Designing a minibinder against an Acalyptratae poly [ADP-ribose] polymerase

The target is poly [ADP-ribose] polymerase isoform X10 from Acalyptratae, possibly a single domain of it.

Target sequence: MDIELPYIAEYARTGRATCKGCKSSIPMDNLRIAVMVQSAFHDAKVPNWFHKTCFFKNQRPCSVGDIYNFGNLRFADQKELTDLKIYKEL

Starting binder sequence: SELLEAYEELLDDEVVEYMIRLAIRSRRRNRRFARNLLRAAERSPPARKRRYFRVLRRFLRQMRREGADPEMIREAERAVREMERIIRSQ

Here is the predicted structure of the unmutated complex.
């Protein structure tokens, strides 16, 4: 079942994913955010995972409402992401 | 380029595992996955062909482990043999 939102946030389920921003692995249980992109090899979207900080270097969501699974994150992480000023530049 | 971006999708082991799981659960995705790997490998430099081969073999191994439809397994086996021919011709 395809996700309708452009981004997903979750805590890494393995330590094997590679951050598309910095090219380093994302440790298990770390907060990670994906851009959902069309696969070159079939009709489904695949996650391009980023470390939290690396994500915001490469992407500018309109709000946390663009991030699937946001409401299931730990409260501290929800608050941190909500309070970021990167959604609007001066 | 488009071909380089396709190759880079396969560098993330977790994304490859995810793509394989999706392809096993859908006959349409299964056929497209194998076909698109072969097409991409055909157009790729020899060094990159080996990664497409590794992904295709991993796909076949996973289908056997999960007891996929025998016809799908035979189709994947044919794709592996074709990939071997492509690699030898380069």
């Amino acid at each position: 079942m395809d996700i309708e939102l452009p981004y997903i946030a979750e805590y890494a389920r393995t330590g094997r994913a590679t951050c598309k921003g910095c090219k380093s692995s994302i440790p298990m249980d770390n907060l990670r955010i994906a851009v959902m992109v069309q696969s070159a090899f079939h009709d489904a979207k695949v996650p391009n995972w980023f470390h939290k900080t690396c994500f915001f270097k490469n992407q500018r969501p309109c709000s946390v409402g663009d991030i699937y699974n946001f409401g299931n994150l730990r409260f501290a992480d929800q608050k941190e992401l909500t309070d970021l000023k990167i959604y609007k530049e001066l | 380029s488009e071909l380089l971006e396709a190759y880079e999708e396969l560098l993330d082991d977790e994304v490859v595992e995810y793509m394989i799981r999706l392809a096993i659960r859908s006959r349409r995705r299964n056929r497209r996955f194998a076909r698109n790997l072969l097409r991409a490998a055909e157009r790729s430099p020899p060094a990159r062909k080996r990664r497409y081969f590794r992904v295709l073999r991993r796909f076949l191994r996973q289908m056997r482990r999960e007891g996929a439809d025998p016809e799908m397994i035979r189709e994947a086996e044919r794709a592996v043999r074709e990939m071997e021919r492509i690699i030898r011709s380069q």

All structures and binding effects described here are computed predictions, not measurements.

The first candidate puts threonine in place of the binder's Val15, serine in place of Asn30 and phenylalanine in place of Ala40. Val15 rests on target Val46, Asn30 has no lasting contact, and Ala40 grazes target Phe41. The set is predicted to be harmless, and the starting design remains the baseline. The new phenylalanine lies against target Ala40 and Phe41, while Thr15 only brushes target Val46 and Pro47, so gains and losses may cancel.

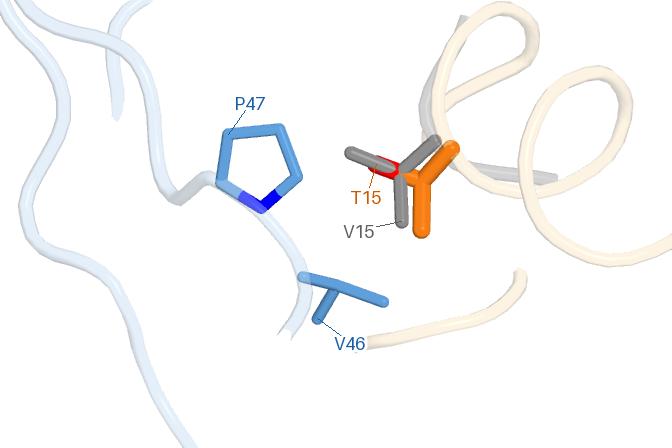
Threonine in place of binder Val15 near target Val46 and Pro47, with the old side chain gray, the new one orange and target residues blue. Only one of the repeated predictions is pictured each time, with dashes for its possible hydrogen bonds; the description keeps to bonds found in a majority of the models.

The next candidate has serine in place of Tyr18, which sits in binder helix 2 against target Val46. Computed binding goes down sharply, and no reliable binding arrangement emerges. Serine is probably too small and polar to cover this hydrophobic strand residue.

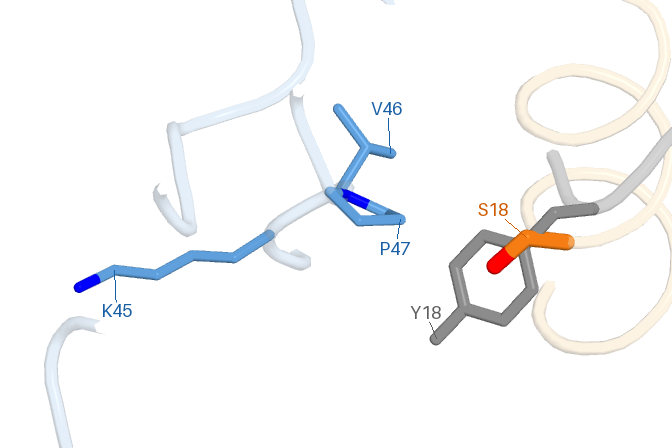
Serine in place of binder Tyr18, with target Lys45, Val46 and Pro47.

In binder helix 3, tyrosine is tried in place of Phe33, which contacts target Phe41 and His42. This is predicted to be very harmful, leaving the binder's placement uncertain. The only addition is a hydroxyl, which suggests a snug site with no room or partner for a polar group.

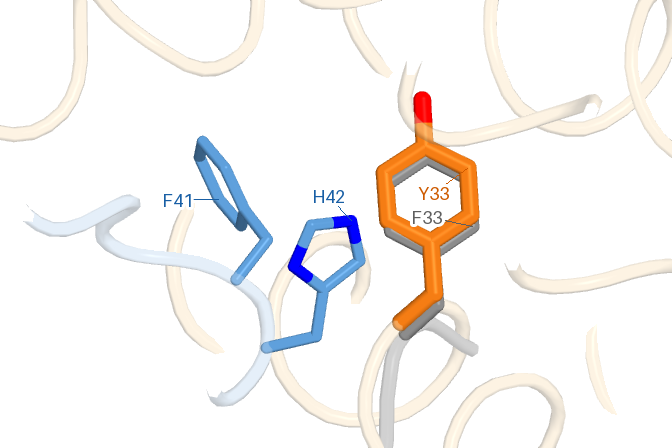
Tyrosine in place of binder Phe33, overlaid on the earlier pose beside target Phe41 and His42.

Another candidate combines tyrosine in place of Ala6, isoleucine in place of Leu10 and lysine in place of binder Arg32. The first two positions press on target Phe41 from helix 1, and the arginine skims target Phe41, His42 and Asp43. The modelled interaction gets much weaker, with no dependable pose. Crowding around Phe41 is plausible, though no single substitution can be blamed.

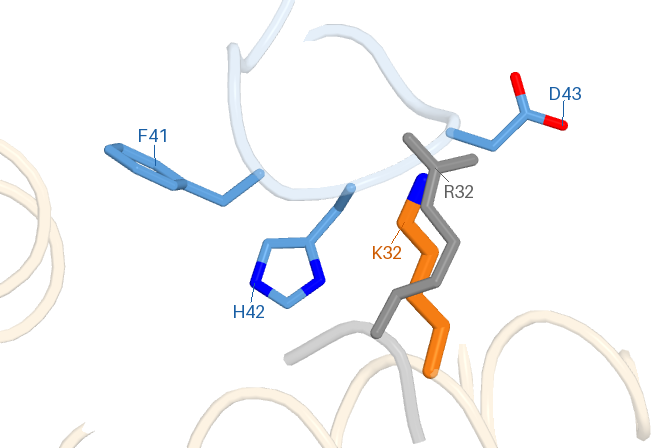
Lysine in place of binder Arg32, with target Phe41, His42 and Asp43.

Next come histidine in place of Tyr18, glycine in place of Arg28 and isoleucine in place of Asn36. Tyr18 covers target Val46, Arg28 forms a salt bridge with target Asp43, and Asn36 lies against target Phe41 and hydrogen-bonds to its backbone. Computed binding falls steeply, and the complex cannot be modelled with confidence. Neither new side chain in helix 3 can make the original polar bond, and histidine offers less hydrophobic surface, so any of the three could contribute.

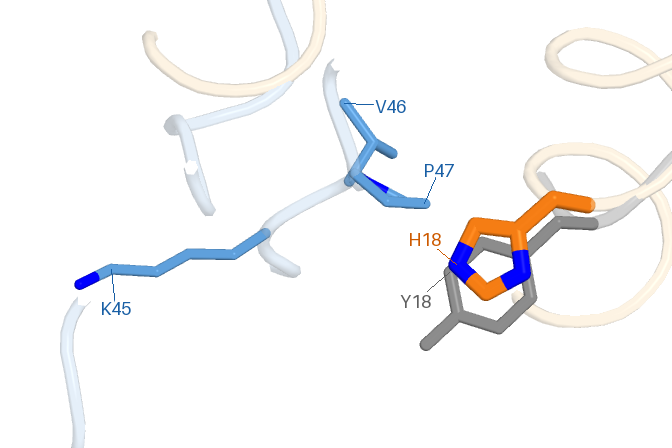
Histidine in place of binder Tyr18, overlaid on the earlier pose near target Lys45, Val46 and Pro47.

The following candidate carries isoleucine in place of Met19, glutamine in place of binder Arg32 and leucine in place of binder Ala40. Met19 touches target Phe41, His42 and Val46, while the other two merely graze the Phe41 loop. The combination is predicted to be helpful and becomes the baseline. Ile19 contacts target His42 and makes a backbone hydrogen bond with it, Gln32 meets His42 and bonds to the backbone of target Asp43, and Leu40 reaches Phe41. Binder Phe33 also gains a backbone-to-backbone bond with Phe41. A closer grip on this loop is the likely benefit, though the credit cannot be divided.

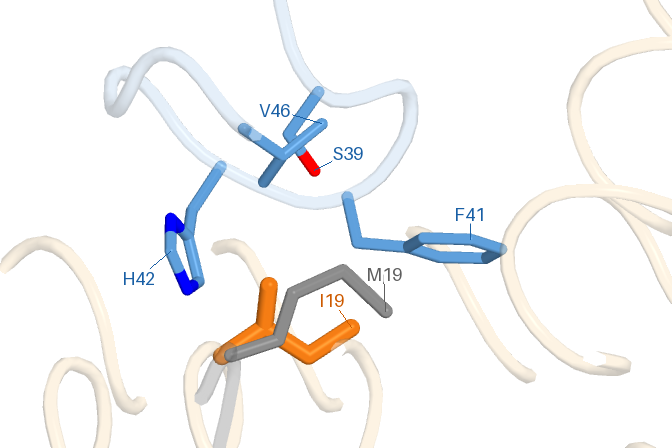
Isoleucine in place of binder Met19, with target Ser39, Phe41, His42 and Val46.

Binder helix 2 then receives threonine in place of Glu14, arginine in place of Tyr18 and tyrosine in place of Leu22. Glu14 hydrogen-bonds to target Thr14 and Trp49, touches target Ala17 and pairs with target Arg32. Tyr18 covers target Val46 and Pro47, and Leu22 meets target His42. The modelled interaction becomes far weaker, without a trustworthy pose. Losing a salt bridge and putting a charge on a hydrophobic patch are both possible causes.

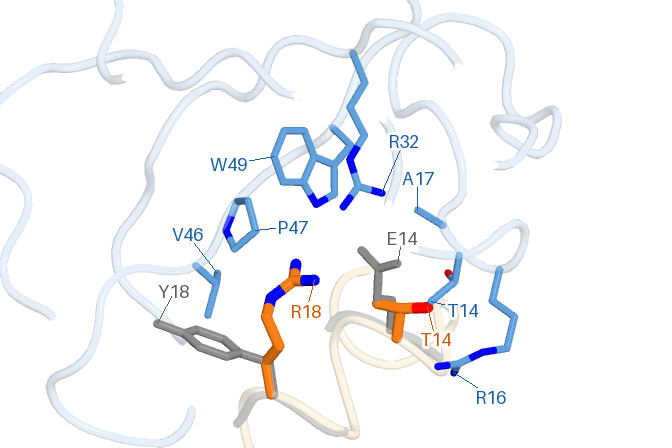
Threonine and arginine in place of binder Glu14 and Tyr18, overlaid on the earlier pose with target Thr14, Arg32, Val46, Pro47 and Trp49.

A single substitution places glutamine in place of Glu9 in binder helix 1. The glutamate touches target Ser39 and Phe41, hydrogen-bonding to Ser39 and to the backbone of target Ala40. Computed binding goes up, and this becomes the baseline. Gln9 stays against Ser39 and bonds to the backbones of both target Gln38 and Ala40. An amide can donate as well as accept hydrogen bonds, which probably suits exposed backbone better than a carboxylate does.

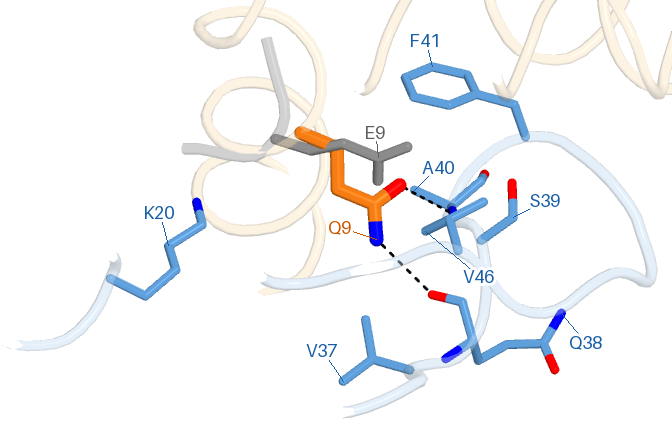
Glutamine in place of binder Glu9, with target Gln38, Ser39, Ala40 and Phe41 among the residues drawn.

The next candidate has glutamate in place of Asp12, phenylalanine in place of Leu22 and histidine in place of Arg25. Asp12 bonds to the backbone of target Thr18, Leu22 contacts target His42, and Arg25 just reaches target Met1. Together they are predicted to be strongly harmful. Glu12 keeps its bond and adds a salt bridge to target Lys20, and His25 has no steady partner. Phe22 leaves His42 for target Met1 and Ala44, and binder Ile19 loses target Phe41. A looser hold on that loop may outweigh the new bridge.

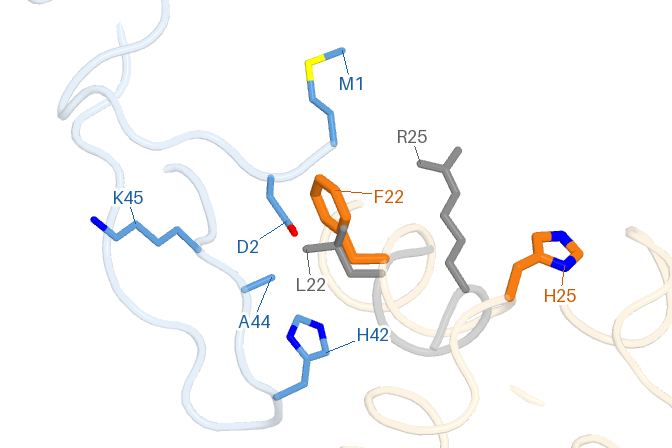
Phenylalanine and histidine in place of binder Leu22 and Arg25, with target Met1, His42 and Ala44.

Tryptophan in place of Gln9 is tested with histidine in place of Arg25 and methionine in place of Leu40. Gln9 bonds to the backbone of target Gln38 and Ala40, Arg25 brushes target Met1, and Leu40 sits on target Phe41. Computed binding drops a long way. Trp9 spreads over target Val37, Ser39, Ala40, Phe41 and Val46 and bonds to target Asn48. Met40 still touches Phe41, and His25 makes no lasting contact. The broader coverage may not compensate for the lost backbone bonds, although the tryptophan is not tested alone.

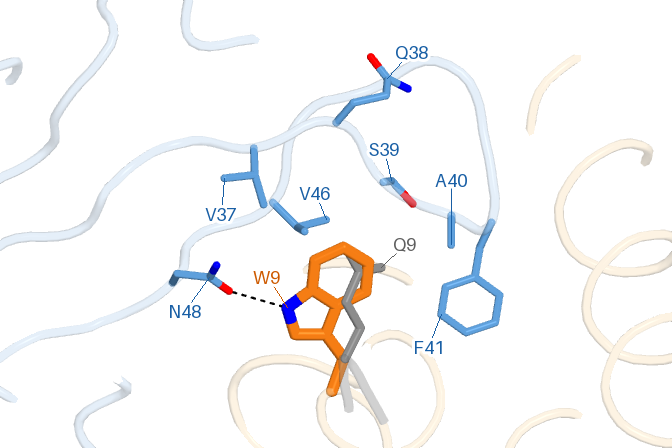
Tryptophan in place of binder Gln9, with target Val37 through Phe41, Val46 and Asn48.

Glycine goes in place of Leu11, a residue in binder helix 1 with no regular target contact. The change is predicted to be harmless, and the baseline stays. Gly11 makes no contact either. Binder Glu17 gains a salt bridge to target Arg16 and Glu14 touches target Ala17, with no evident net benefit.

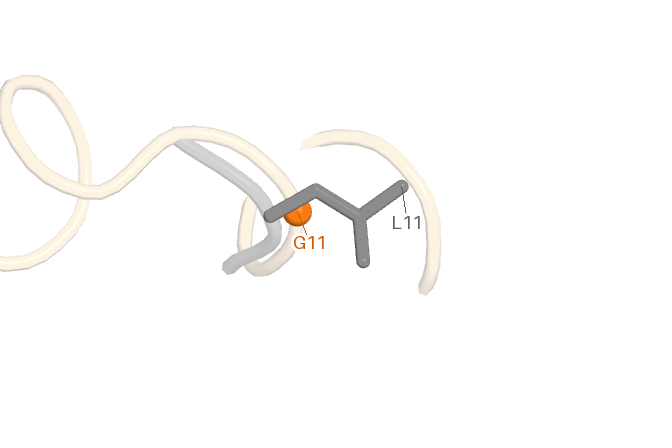
Glycine in place of binder Leu11, with no target residue near enough to draw.

Another candidate has isoleucine in place of Ala68, in a binder loop clear of the target. The modelled interaction is essentially unchanged, so the baseline is kept. Ile68 also stays out of reach, which likely explains the lack of effect.

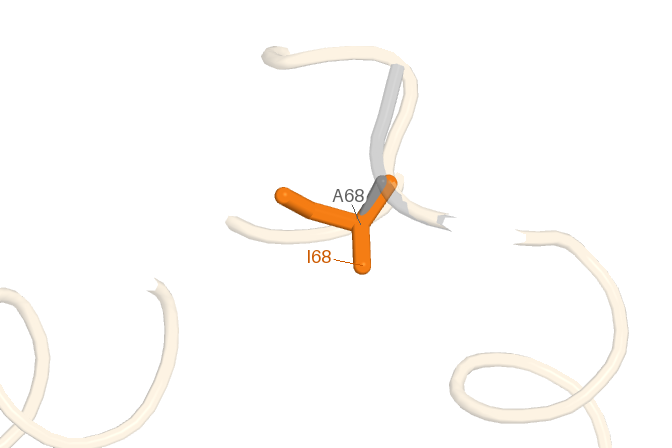
Isoleucine in place of binder Ala68, with no target residue in drawing range.

The next set is tyrosine in place of Glu8, tyrosine in place of Glu14 and tryptophan in place of Arg29. Glu8 grazes target Lys20, and Glu14 engages target Thr14 and Arg32. Arg29 forms salt bridges with target Asp2 and Asp43 and lies along target His42 and Ala44. Computed binding goes down heavily, and no convincing pose is found. Exchanging complementary charges for bulky rings probably costs salt bridges in two regions at once.

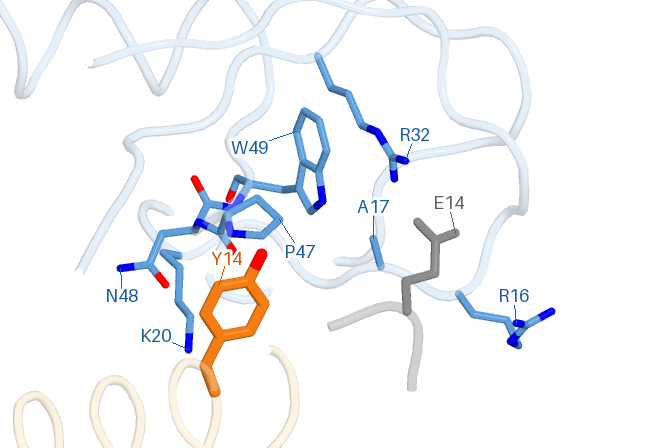
Tyrosine in place of binder Glu14, overlaid on the earlier pose near target Arg16, Ala17, Arg32 and Trp49.

A further candidate brings valine in place of Gln9, tyrosine in place of Arg25 and lysine in place of Arg29. These positions respectively bond to the backbone of target Gln38 and Ala40, skim target Met1, and pair with target Asp2 and Asp43. The predicted effect is very harmful, with the binder's position left unresolved. Valine cannot reproduce the amide's bonds, and lysine may not replace arginine's broad charged group, but their effects cannot be separated.

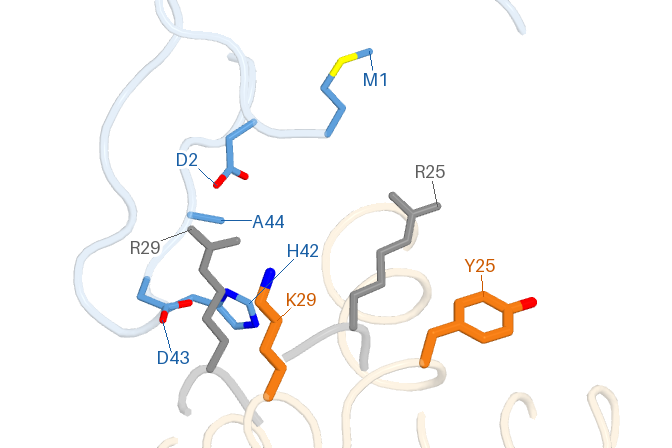
Lysine and tyrosine in place of binder Arg29 and Arg25, with target Met1, Asp2, His42, Asp43 and Ala44.

Leucine is tried alone in place of binder Ala6, which sits against target Phe41. The modelled interaction gets weaker. Leu6 contacts target Ala40 instead, suggesting that the space beside Phe41 fits only a small side chain. That would also fit the earlier candidate with tyrosine here.

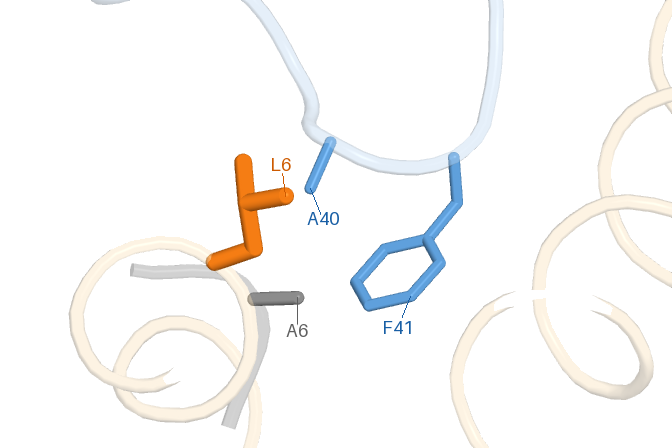
Leucine in place of binder Ala6, with target Ala40 and Phe41.

Next are isoleucine in place of Leu22, methionine in place of Leu37 and threonine in place of Tyr52. Leu22 touches target His42, and the other two touch target Phe41. Computed binding holds about level, and the baseline stands. Ile22 keeps His42 and adds target Ala44, Met37 keeps Phe41, and Thr52 loses contact. Similar aliphatic side chains seem acceptable at 22 and 37, and the ring at 52 appears dispensable in this combination.

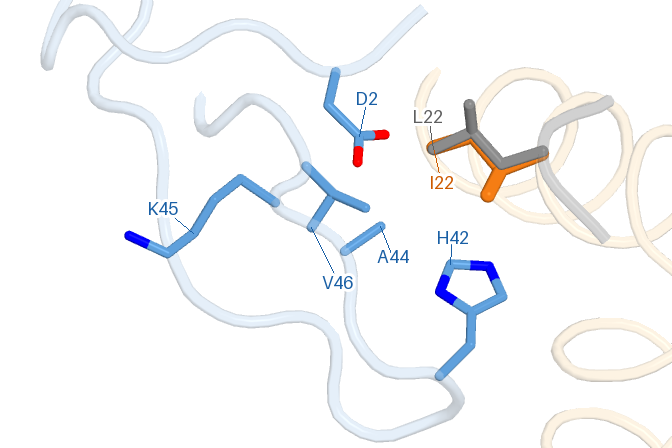
Isoleucine in place of binder Leu22, with target His42, Ala44 and their neighbors.

Glycine in place of Leu11 returns, with threonine in place of Val15 and aspartate in place of Ser26. Of these binder residues, only Val15 reaches the target, lightly, at Pro47. The trio is predicted to be helpful and is adopted as the baseline. Thr15 still only grazes Pro47, and the other two make no steady contact. Binder Asp12 trades its bond to the backbone of target Thr18 for packing there and a salt bridge to target Lys20, while Asp13 settles against target Arg16. The substituted residues' own contacts do not explain the gain, which may be indirect.

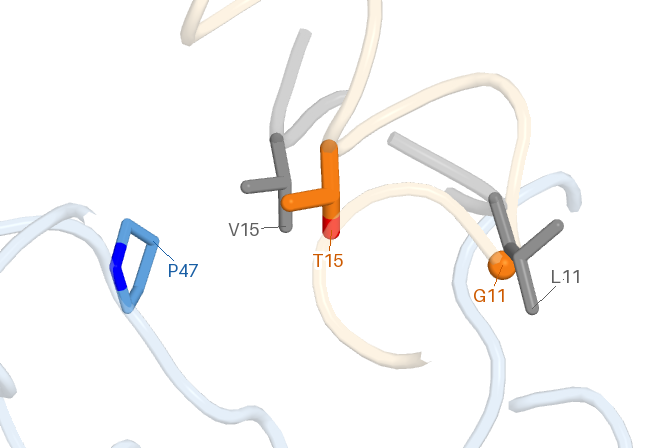
Threonine and glycine in place of binder Val15 and Leu11, with target Pro47.

Arginine is then put in place of Leu37, which meets target Phe41 from binder helix 3. Computed binding goes down markedly. Arg37 still touches Phe41, but binder Glu8 and Asp12 lose their bonds to target Lys20, and Gln9 comes away from target Ser39. Since methionine was tolerated, the likely problem is a charge in a hydrophobic pocket, unsettling the wider interface.

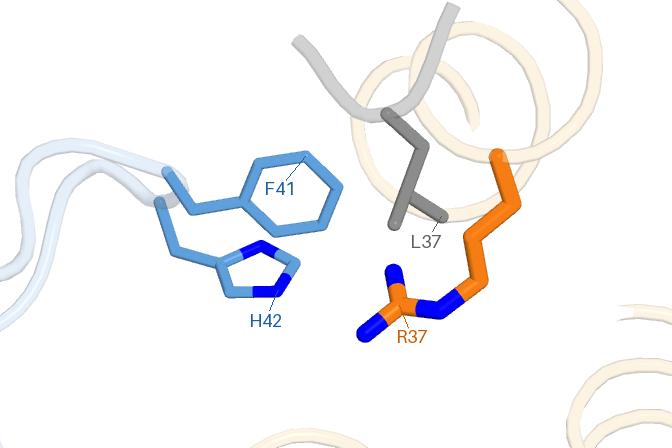
Arginine in place of binder Leu37, with target Phe41 and His42.

The best design overall carries Gln9, Gly11, Thr15, Ile19, Asp26, Gln32 and Leu40. Its predicted binding is far stronger than the starting design's, and its interface is modelled with confidence.

Final binder sequence: SELLEAYEQLGDDETVEYIIRLAIRDRRRNRQFARNLLRLAERSPPARKRRYFRVLRRFLRQMRREGADPEMIREAERAVREMERIIRSQ

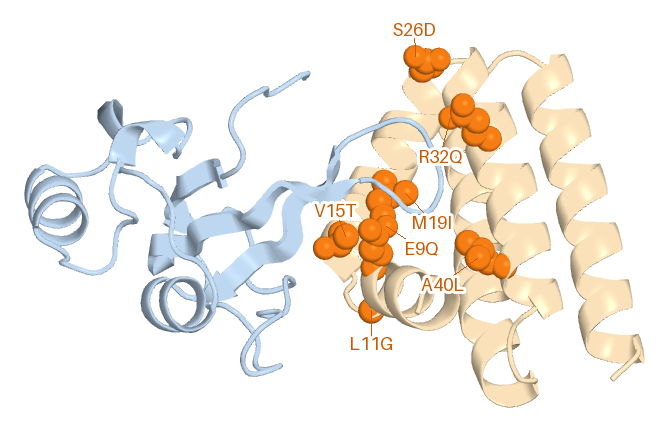
The whole final complex, with the target pale blue, the binder pale orange and side chains that differ from the start as orange spheres.

The predictions favor a close, mostly hydrophobic pocket around target Phe41 and His42. On the binder, that means a small residue at 6, phenylalanine at 33, and aliphatic side chains at 10, 19, 22, 37 and 40, with Tyr18 covering target Val46 and Pro47. Neutral amides at binder positions 9, 32 and 36 bond to the backbone of this target loop, with the clearest evidence for Gln9.

Around the pocket, the favored designs keep complementary charges. Binder Asp12 faces target Lys20, Asp13 and Glu17 face target Arg16, Glu14 faces target Arg32, and Arg28 and Arg29 lie by target Asp43, although none of these pairings is tested alone. The predictions argue against extra bulk at binder position 6, a hydroxyl on the ring at 33, a positive charge at 37 and a small polar residue at 18. They also caution against stripping the charges at 14 and 29, or treating more contacts as a sign of a better fit.